# Varying a helical minibinder against RuvC

A leucine on a helix of RuvC, the bacterial Holliday junction resolvase, sits in the middle of this site, where both interface helices of an 86-residue minibinder meet it. All structures and binding effects here are computed, and would need confirming by experiment.

Target sequence: MSTCPRPEGPSEHRAAKLVSIDPGLRHCGVALFDVPGGGSATLLAAGLPKNPEPQGGELSPSSWASMALAVRGWLQPRLGDESYQLIIEMPRVYAAAHQKGDQNDLIQLSGVVGMLGGYLPNVATRRSVHPRDWKGTLDADAFIERIKQRLDASEHLRVELPSSSALHHNVWDAIGIGLHALGRLTPRKVFPR

Starting binder, the initial lead: SIDKMAKDIEHHIANFQEIVKEVLNAFKKDLKEITRAAKRGDDKDEVLENLRELKKSVGFFKDGMEEQLGKLEKMLDDLEEEIKRS

Co-folded model of the target and the binder:
């Protein structure tokens, strides 16, 4: 009979908090989750930090840093010095299809993601997802309804939406990224709670 | 500043109103589905379990409401201290 200690598994590098980000040039969607080792994960906060120094048209590393610092400022009062898992949605550049996208927008988005990597403190692990990986092929409105169905009422009330309804999807998308990472975004017919 | 604090409070209230409306609409939707399943003659244990889950969701809503009202009280306390400081 073996009495050797179990080797530590992948869960050992998981912090008890998870931050998911839908990055943007002018706003980032951010969601914060509690991820207890033996319990259900729960949404603690979600919102839309805004870039105080947005730059249109020209590539602006100072604007990218400003966006990342706004995300850091949103997280600081909610996390303090606590470490967390970080998951960020990454754009995918396809060589065959690159002629249809605005390459400056992709460069600026990548710049913001890079600055998030540099300015966000206390990150225990980093992951990325692509939109297809977590959204699949659902229509955008149907997908947001699925996200809402996966939140309990207390979690739903923790969502901080911007005044402009055109920006609401950025917050829901950040929540969806986190729910996907936590296995809470699977399809089902029965309402969760 | 006092102006910024007041705008933050107004935004919290406006967001709170909108999300409360969404949750209550979701409760109405759940009740309609449970009622239809009962009238359809679906499995009674499953219908009653779904009703129990809706009742539990109302409990979560109550807890969430108390939490958000507590945040509003804190924001007002902070504004009071800022007014005293000015």
């Amino acid at each position: 009979m073996s009495t050797c200690p179990r080797p530590e598994g992948p869960s050992e590098h998981r912090a008890a908090k998870l931050v998911s980000i839908d990055p943007g040039l002018r706003h980032c969607g951010v969601a914060l989750f509690d991820v207890p080792g033996g319990g259900s994960a729960t949404l603690l906060a979600a919102g839309l930090p805004k870039n105080p120094e947005p730059q249109g048209g020209e590539l602006s590393p100072s604007s990218w840093a400003s966006m990342a610092l706004a995300v850091r400022g949103w997280l600081q009062p909610r996390l303090g010095d606590e470490s967390y898992q970080l998951i960020i949605e990454m754009p995918r550049v396809y060589a065959a299809a690159h002629q249809k996208g605005d390459q400056n927008d992709l460069i600026q988005l990548s710049g913001v993601v890079g600055m998030l990597g540099g300015y966000l403190p206390n990150v225990a692990t980093r992951r990325s997802v692509h939109p297809r990986d977590w959204k699949g092929t659902l229509d955008a409105d149907a997908f947001i309804e699925r996200i809402k169905q996966r939140l309990d009422a207390s979690e739903h009330l923790r969502v901080e939406l911007p005044s402009s309804s055109a920006l609401h999807h950025n917050v829901w998308d950040a929540i969806g990224i986190g729910l996907h990472a936590l296995g809470r975004l699977t399809p089902r017919k029965v309402f969760p709670r | 500043s006092i102006d910024k604090m007041a705008k933050d409070i107004e935004h919290h209230i406006a967001n709170f109103q909108e999300i409360v409306k969404e949750v209550l609409n979701a409760f109405k939707k759940d009740l309609k589905e449970i009622t239809r399943a009962a009238k359809r003659g679906d499995d009674k244990d499953e219908v009653l379990e779904n009703l129990r889950e809706l009742k539990k969701s109302v409990g979560f809503f109550k807890d969430g409401m108390e939490e958000q009202l507590g945040k509003l009280e804190k924001m007002l306390d902070d504004l009071e201290e800022e007014i005293k400081r000015s």

That leucine is Leu157. Beside it on the target are Ala153, His156 and Arg158, followed by a loop running through Val159 and Leu161.

## Round 1: I19L

Ile19, on the binder's first helix, rests against the target's His156, Leu157 and Leu161. In silico, the I19L variant's affinity declines sharply, and no reliable pose emerges. Leucine is the same size but branches farther from the backbone, so shape probably matters in these surroundings.

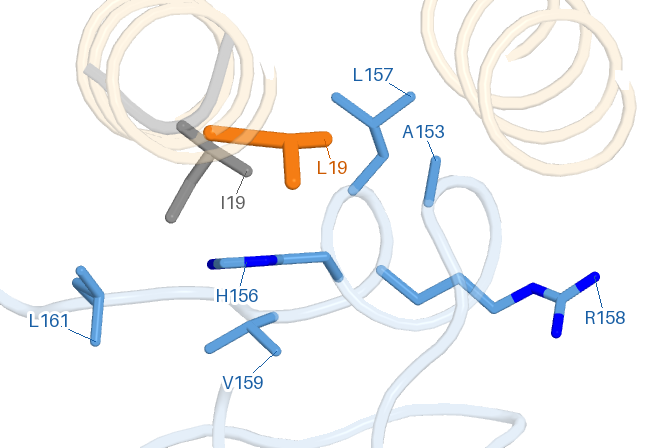
I19L laid onto the earlier pose, with the old side chain gray, the new one orange and target residues, including His156, Leu157 and Leu161, blue. These views use one predicted model apiece and draw its polar contacts as dashes; the description keeps to bonds found in a majority of the models.

## Round 2: A26M

Ala26, farther along the first helix, makes no steady target contact. Following A26M, the complex is predicted to be much less stable. The methionine reaches the target's His156, but the binder's Glu22 loses its hydrogen bond to that histidine, which suggests that the added bulk disrupts a more useful interaction.

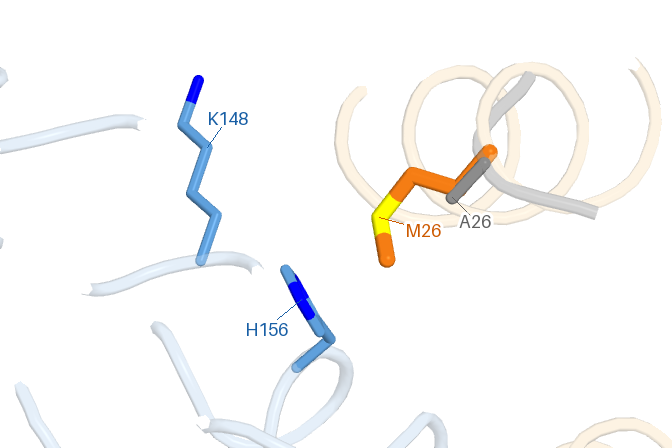
A26M beside the target's Lys148 and His156.

## Round 3: Q68K

Gln68, on the second helix, lies against the target's Leu157 and hydrogen-bonds to its backbone. Q68K is computed to be strongly unfavorable, and the binder cannot be placed with confidence. A longer, charged side chain may be a poor substitute for a neutral amide beside this leucine.

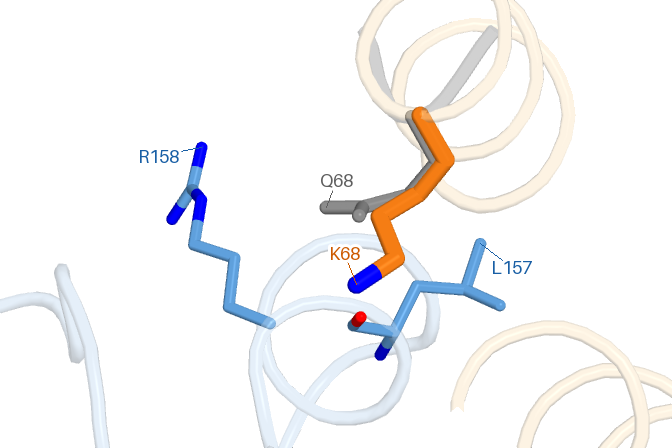
Q68K laid onto the earlier pose, near the target's Leu157 and Arg158.

## Round 4: F16Y

Phe16 meets the target's Leu157 from the first helix. For F16Y, the model expects binding to fall steeply, and offers no dependable pose. Tyrosine adds only a hydroxyl, which may lack room or a polar partner here.

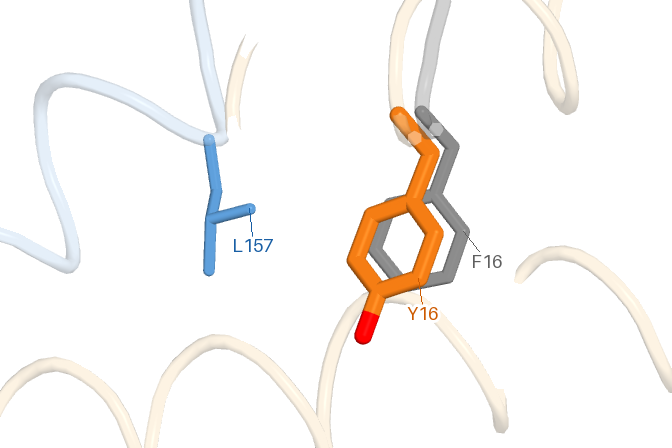
F16Y next to the target's Leu157.

## Round 5: E18M

Glu18, on the first helix, only grazes the target's Leu161 and His168. With E18M present, the binder's hold is predicted to tighten, and this variant becomes the current lead. Met18 settles against both residues, probably because a flexible, nonpolar chain suits a leucine and a histidine ring better than a carboxylate does.

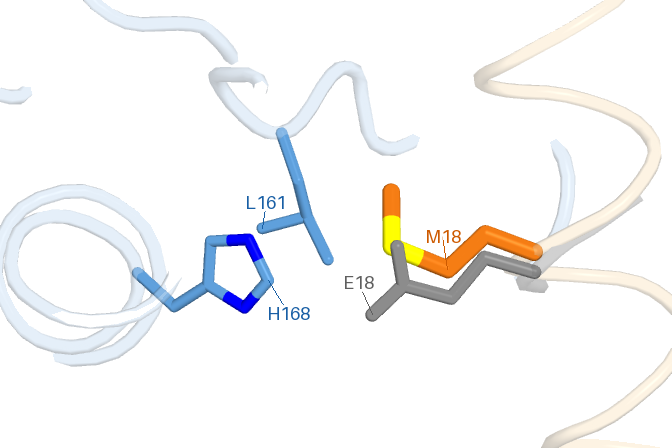
E18M with the target's Leu161 and His168.

## Round 6: H11Y

His11, early in the first helix, brushes the target's Leu161. The H11Y variant's computed affinity is about on par with the current lead, so histidine stays. The tyrosine hydrogen-bonds to the backbone of Leu161, but at the edge of an interface such a bond may do little more than replace one to water.

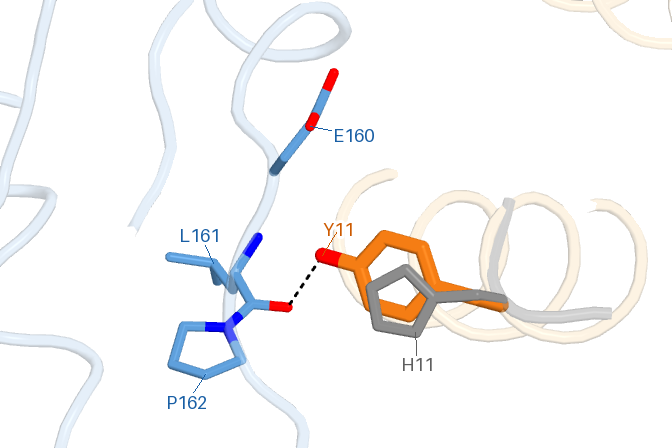
H11Y alongside the target's Glu160, Leu161 and Pro162.

## Round 7: N15V

Asn15, on the first helix, hydrogen-bonds to the target's backbone at Val159 and Leu161 and leans on Glu160. Following N15V, the modelled complex is far less stable, and its arrangement is uncertain. Valine's side chain cannot form hydrogen bonds, so the loop's backbone presumably loses its partner.

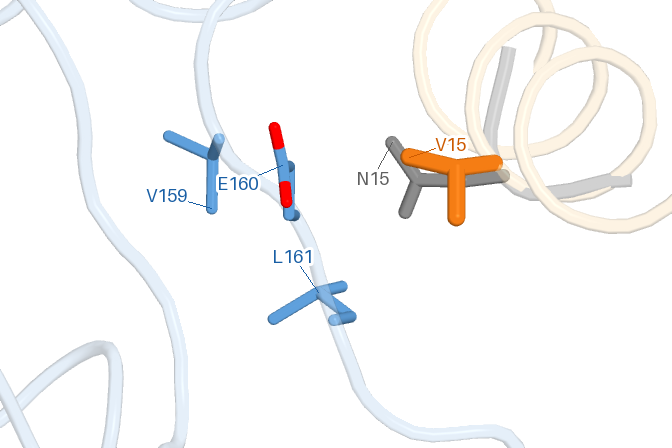
N15V laid onto the earlier pose, by the target's Val159, Glu160 and Leu161.

## Round 8: N15Y

The same asparagine, bonded to the target's loop, now becomes tyrosine. The prediction for N15Y is strongly unfavorable, with no trustworthy pose. Tyrosine can hydrogen-bond, but from the far end of a bulky ring. Together with valine, it suggests that the loop needs both the reach and the bonding pattern of a small amide.

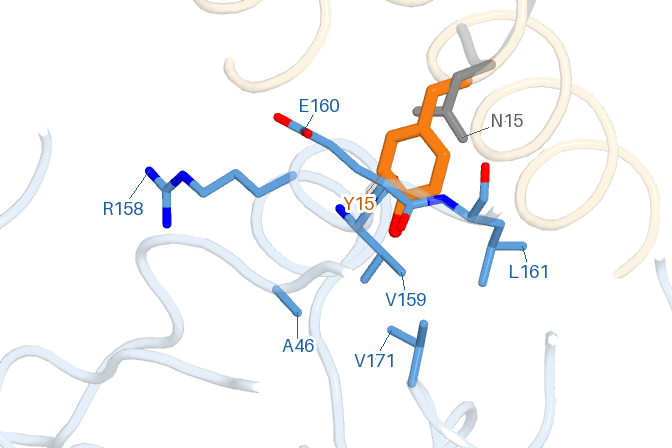
N15Y laid onto the earlier pose, among target residues including Val159, Glu160 and Leu161.

## Round 9: Q68D

In the current lead, Gln68 still rests on the target's Leu157, though without a steady backbone hydrogen bond. For Q68D, binding is expected to drop sharply, and the pose is unresolved. Aspartate is shorter and charged, so it may give up the packing while bringing a carboxylate near a nonpolar surface.

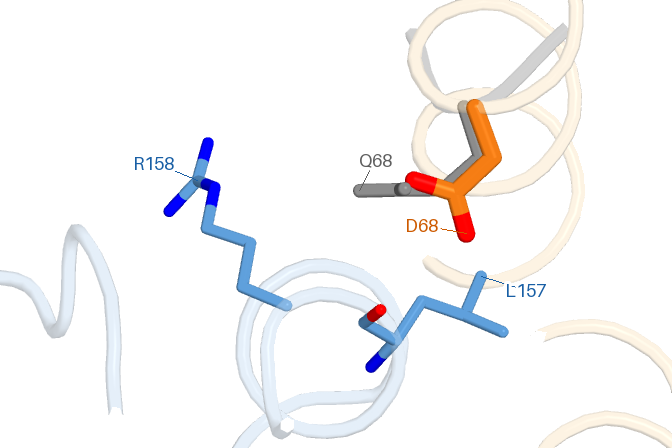
Q68D laid onto the earlier pose, near the target's Leu157 and Arg158.

## Round 10: G64R

Gly64, on the second helix, makes only glancing contact with the target's Ser154 and Leu157. With G64R in place, the predicted hold loosens greatly, leaving no well-defined complex. Glycine probably lets the helix approach the target closely, with too little room for arginine.

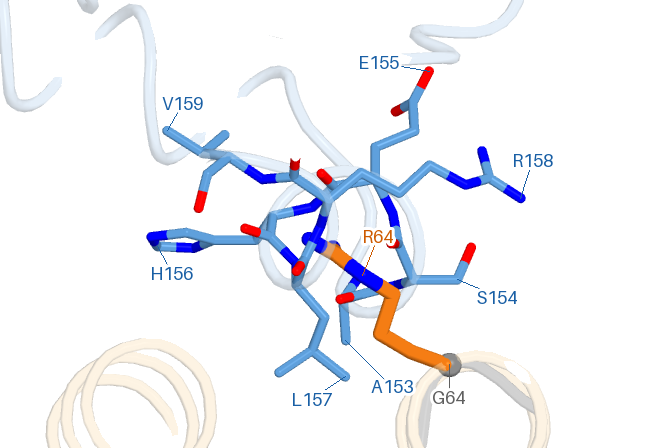
G64R laid onto the earlier pose, facing the target's Ala153 through Val159.

## Round 11: F27V

Phe27, on the first helix, only just reaches the target's Ala153. In silico, F27V has far lower affinity than the current lead, and no convincing pose. So faint a contact does not explain the loss; the ring may instead support the binder's own fold.

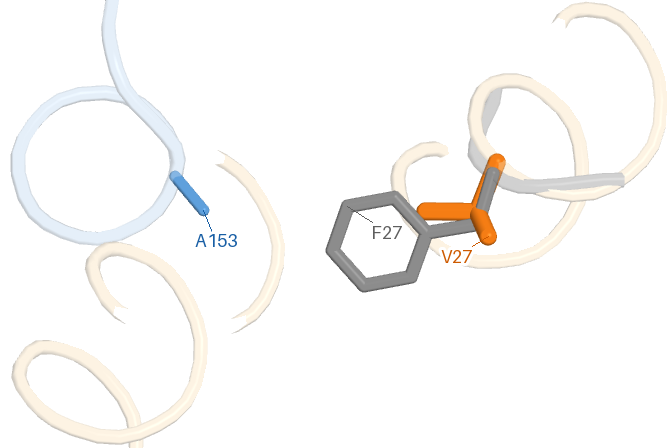
F27V laid onto the earlier pose, near the target's Ala153.

## Round 12: Q68F

Gln68, lying against the target's Leu157, is now exchanged for phenylalanine. Following Q68F, the complex is computed to be much less stable, with the binder's placement in doubt. An aromatic ring fares poorly just as both charges do, so the position seems to favor glutamine's combination of size and neutral polarity.

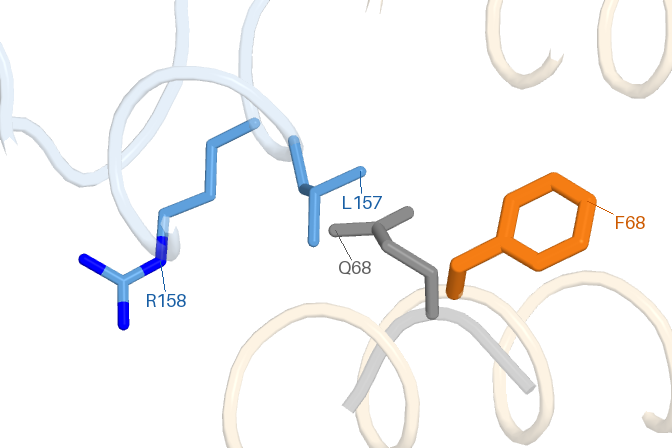
Q68F with the target's Leu157 and Arg158.

## Round 13: E22M

Glu22, on the first helix, forms a salt bridge with the target's Lys148 and a hydrogen bond to His156. E22M is predicted to be unfavorable. Methionine lies against the target's Lys148 and Trp172, but that packing apparently does not repay the lost polar interactions.

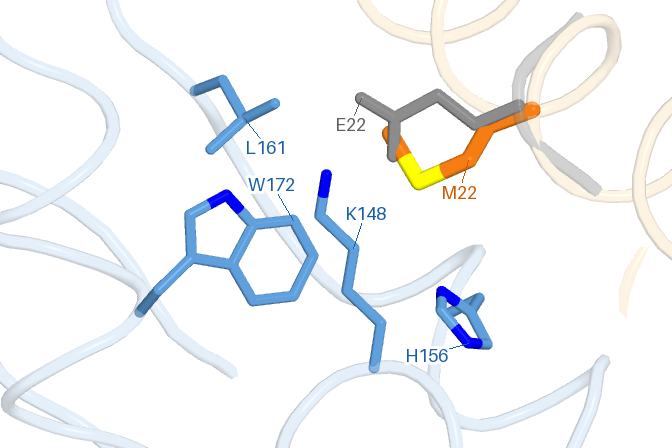
E22M among the target's Lys148, His156, Leu161 and Trp172.

## Round 14: F61L

Phe61, on the second helix, covers the target's Ala153 and Leu157. For F61L, the model expects binding to rise, and the change joins E18M in the current lead.

Leu61 keeps only the Ala153 contact, and the binder's Met65 also leaves Leu157. Meanwhile the target's terminal Arg193 gains packing from Ala26, a salt bridge from Asp30 and a backbone hydrogen bond from Ser57, the last also seen in the starting design. The smaller side chain may let the helices settle differently against the target.

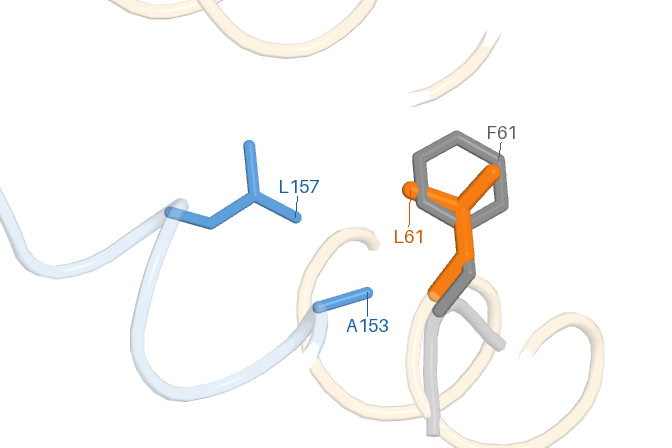
F61L beside the target's Ala153 and Leu157.

## Round 15: I19L

Ile19 now touches the target's His156, Leu157, Val159 and Leu161. With I19L in this background, the binder's hold is predicted to tighten, and the change is kept.

Leu19 retains all of these contacts except Leu161. The binder's Val20 and Leu61 come onto Leu157 as Phe16 leaves it, and Asp30 loses its salt bridge to Arg193. The same change is strongly disfavored in round 1, so E18M, F61L or both presumably reshape the packing to suit leucine; no variant separates their roles.

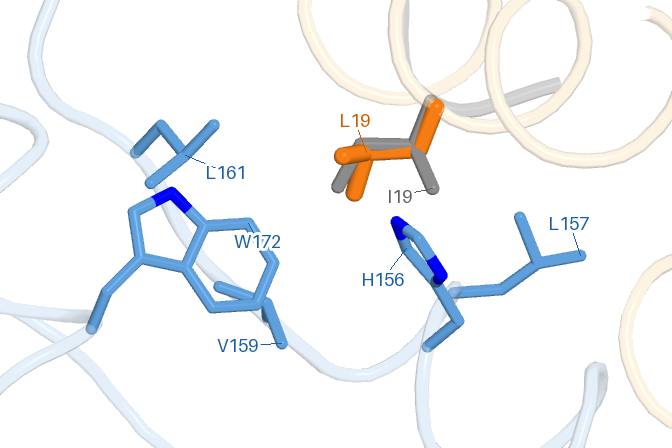
I19L with the target's His156, Leu157, Val159, Leu161 and Trp172.

## What this target wants from a binder

The best design carries E18M, I19L and F61L. It is predicted to bind far better than the start, with a confidently modelled interface.

Final sequence: SIDKMAKDIEHHIANFQMLVKEVLNAFKKDLKEITRAAKRGDDKDEVLENLRELKKSVGFLKDGMEEQLGKLEKMLDDLEEEIKRS

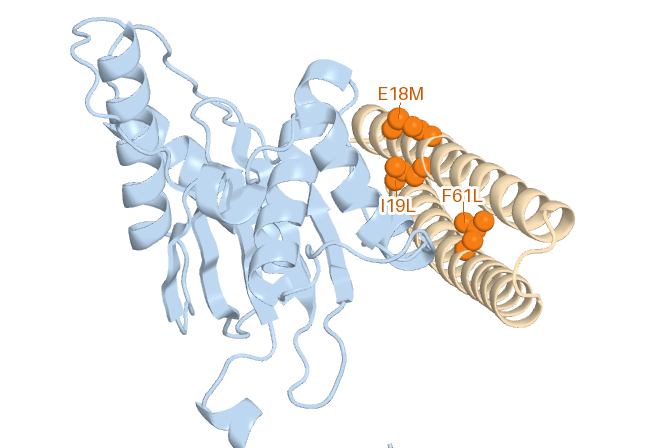
The whole final complex, with the target pale blue, the binder pale orange and the side chains changed by E18M, I19L and F61L as orange spheres.

The predictions favor closely fitted nonpolar side chains around the target's Ala153, His156 and Leu157, supplied by the binder's Leu19, Val20, Val23, Leu61 and Met65. Met18 extends that packing to the target's Leu161 and His168. Leucine at 19 is favored only in the background carrying Met18 and Leu61, so these positions are best judged together.

Around this patch, the predictions favor specific polar residues on the binder: the small amide of Asn15 for the loop backbone, the carboxylate of Glu22 for Lys148 and His156, and neutral Gln68 beside Leu157. Glu67 also pairs with the target's Arg158, though no change tests it.

They disfavor long side chains at binder positions 26 and 64, a hydroxyl on Phe16, and shrinking Phe27 to valine. New packing is not expected to help where it costs Glu22 a polar partner.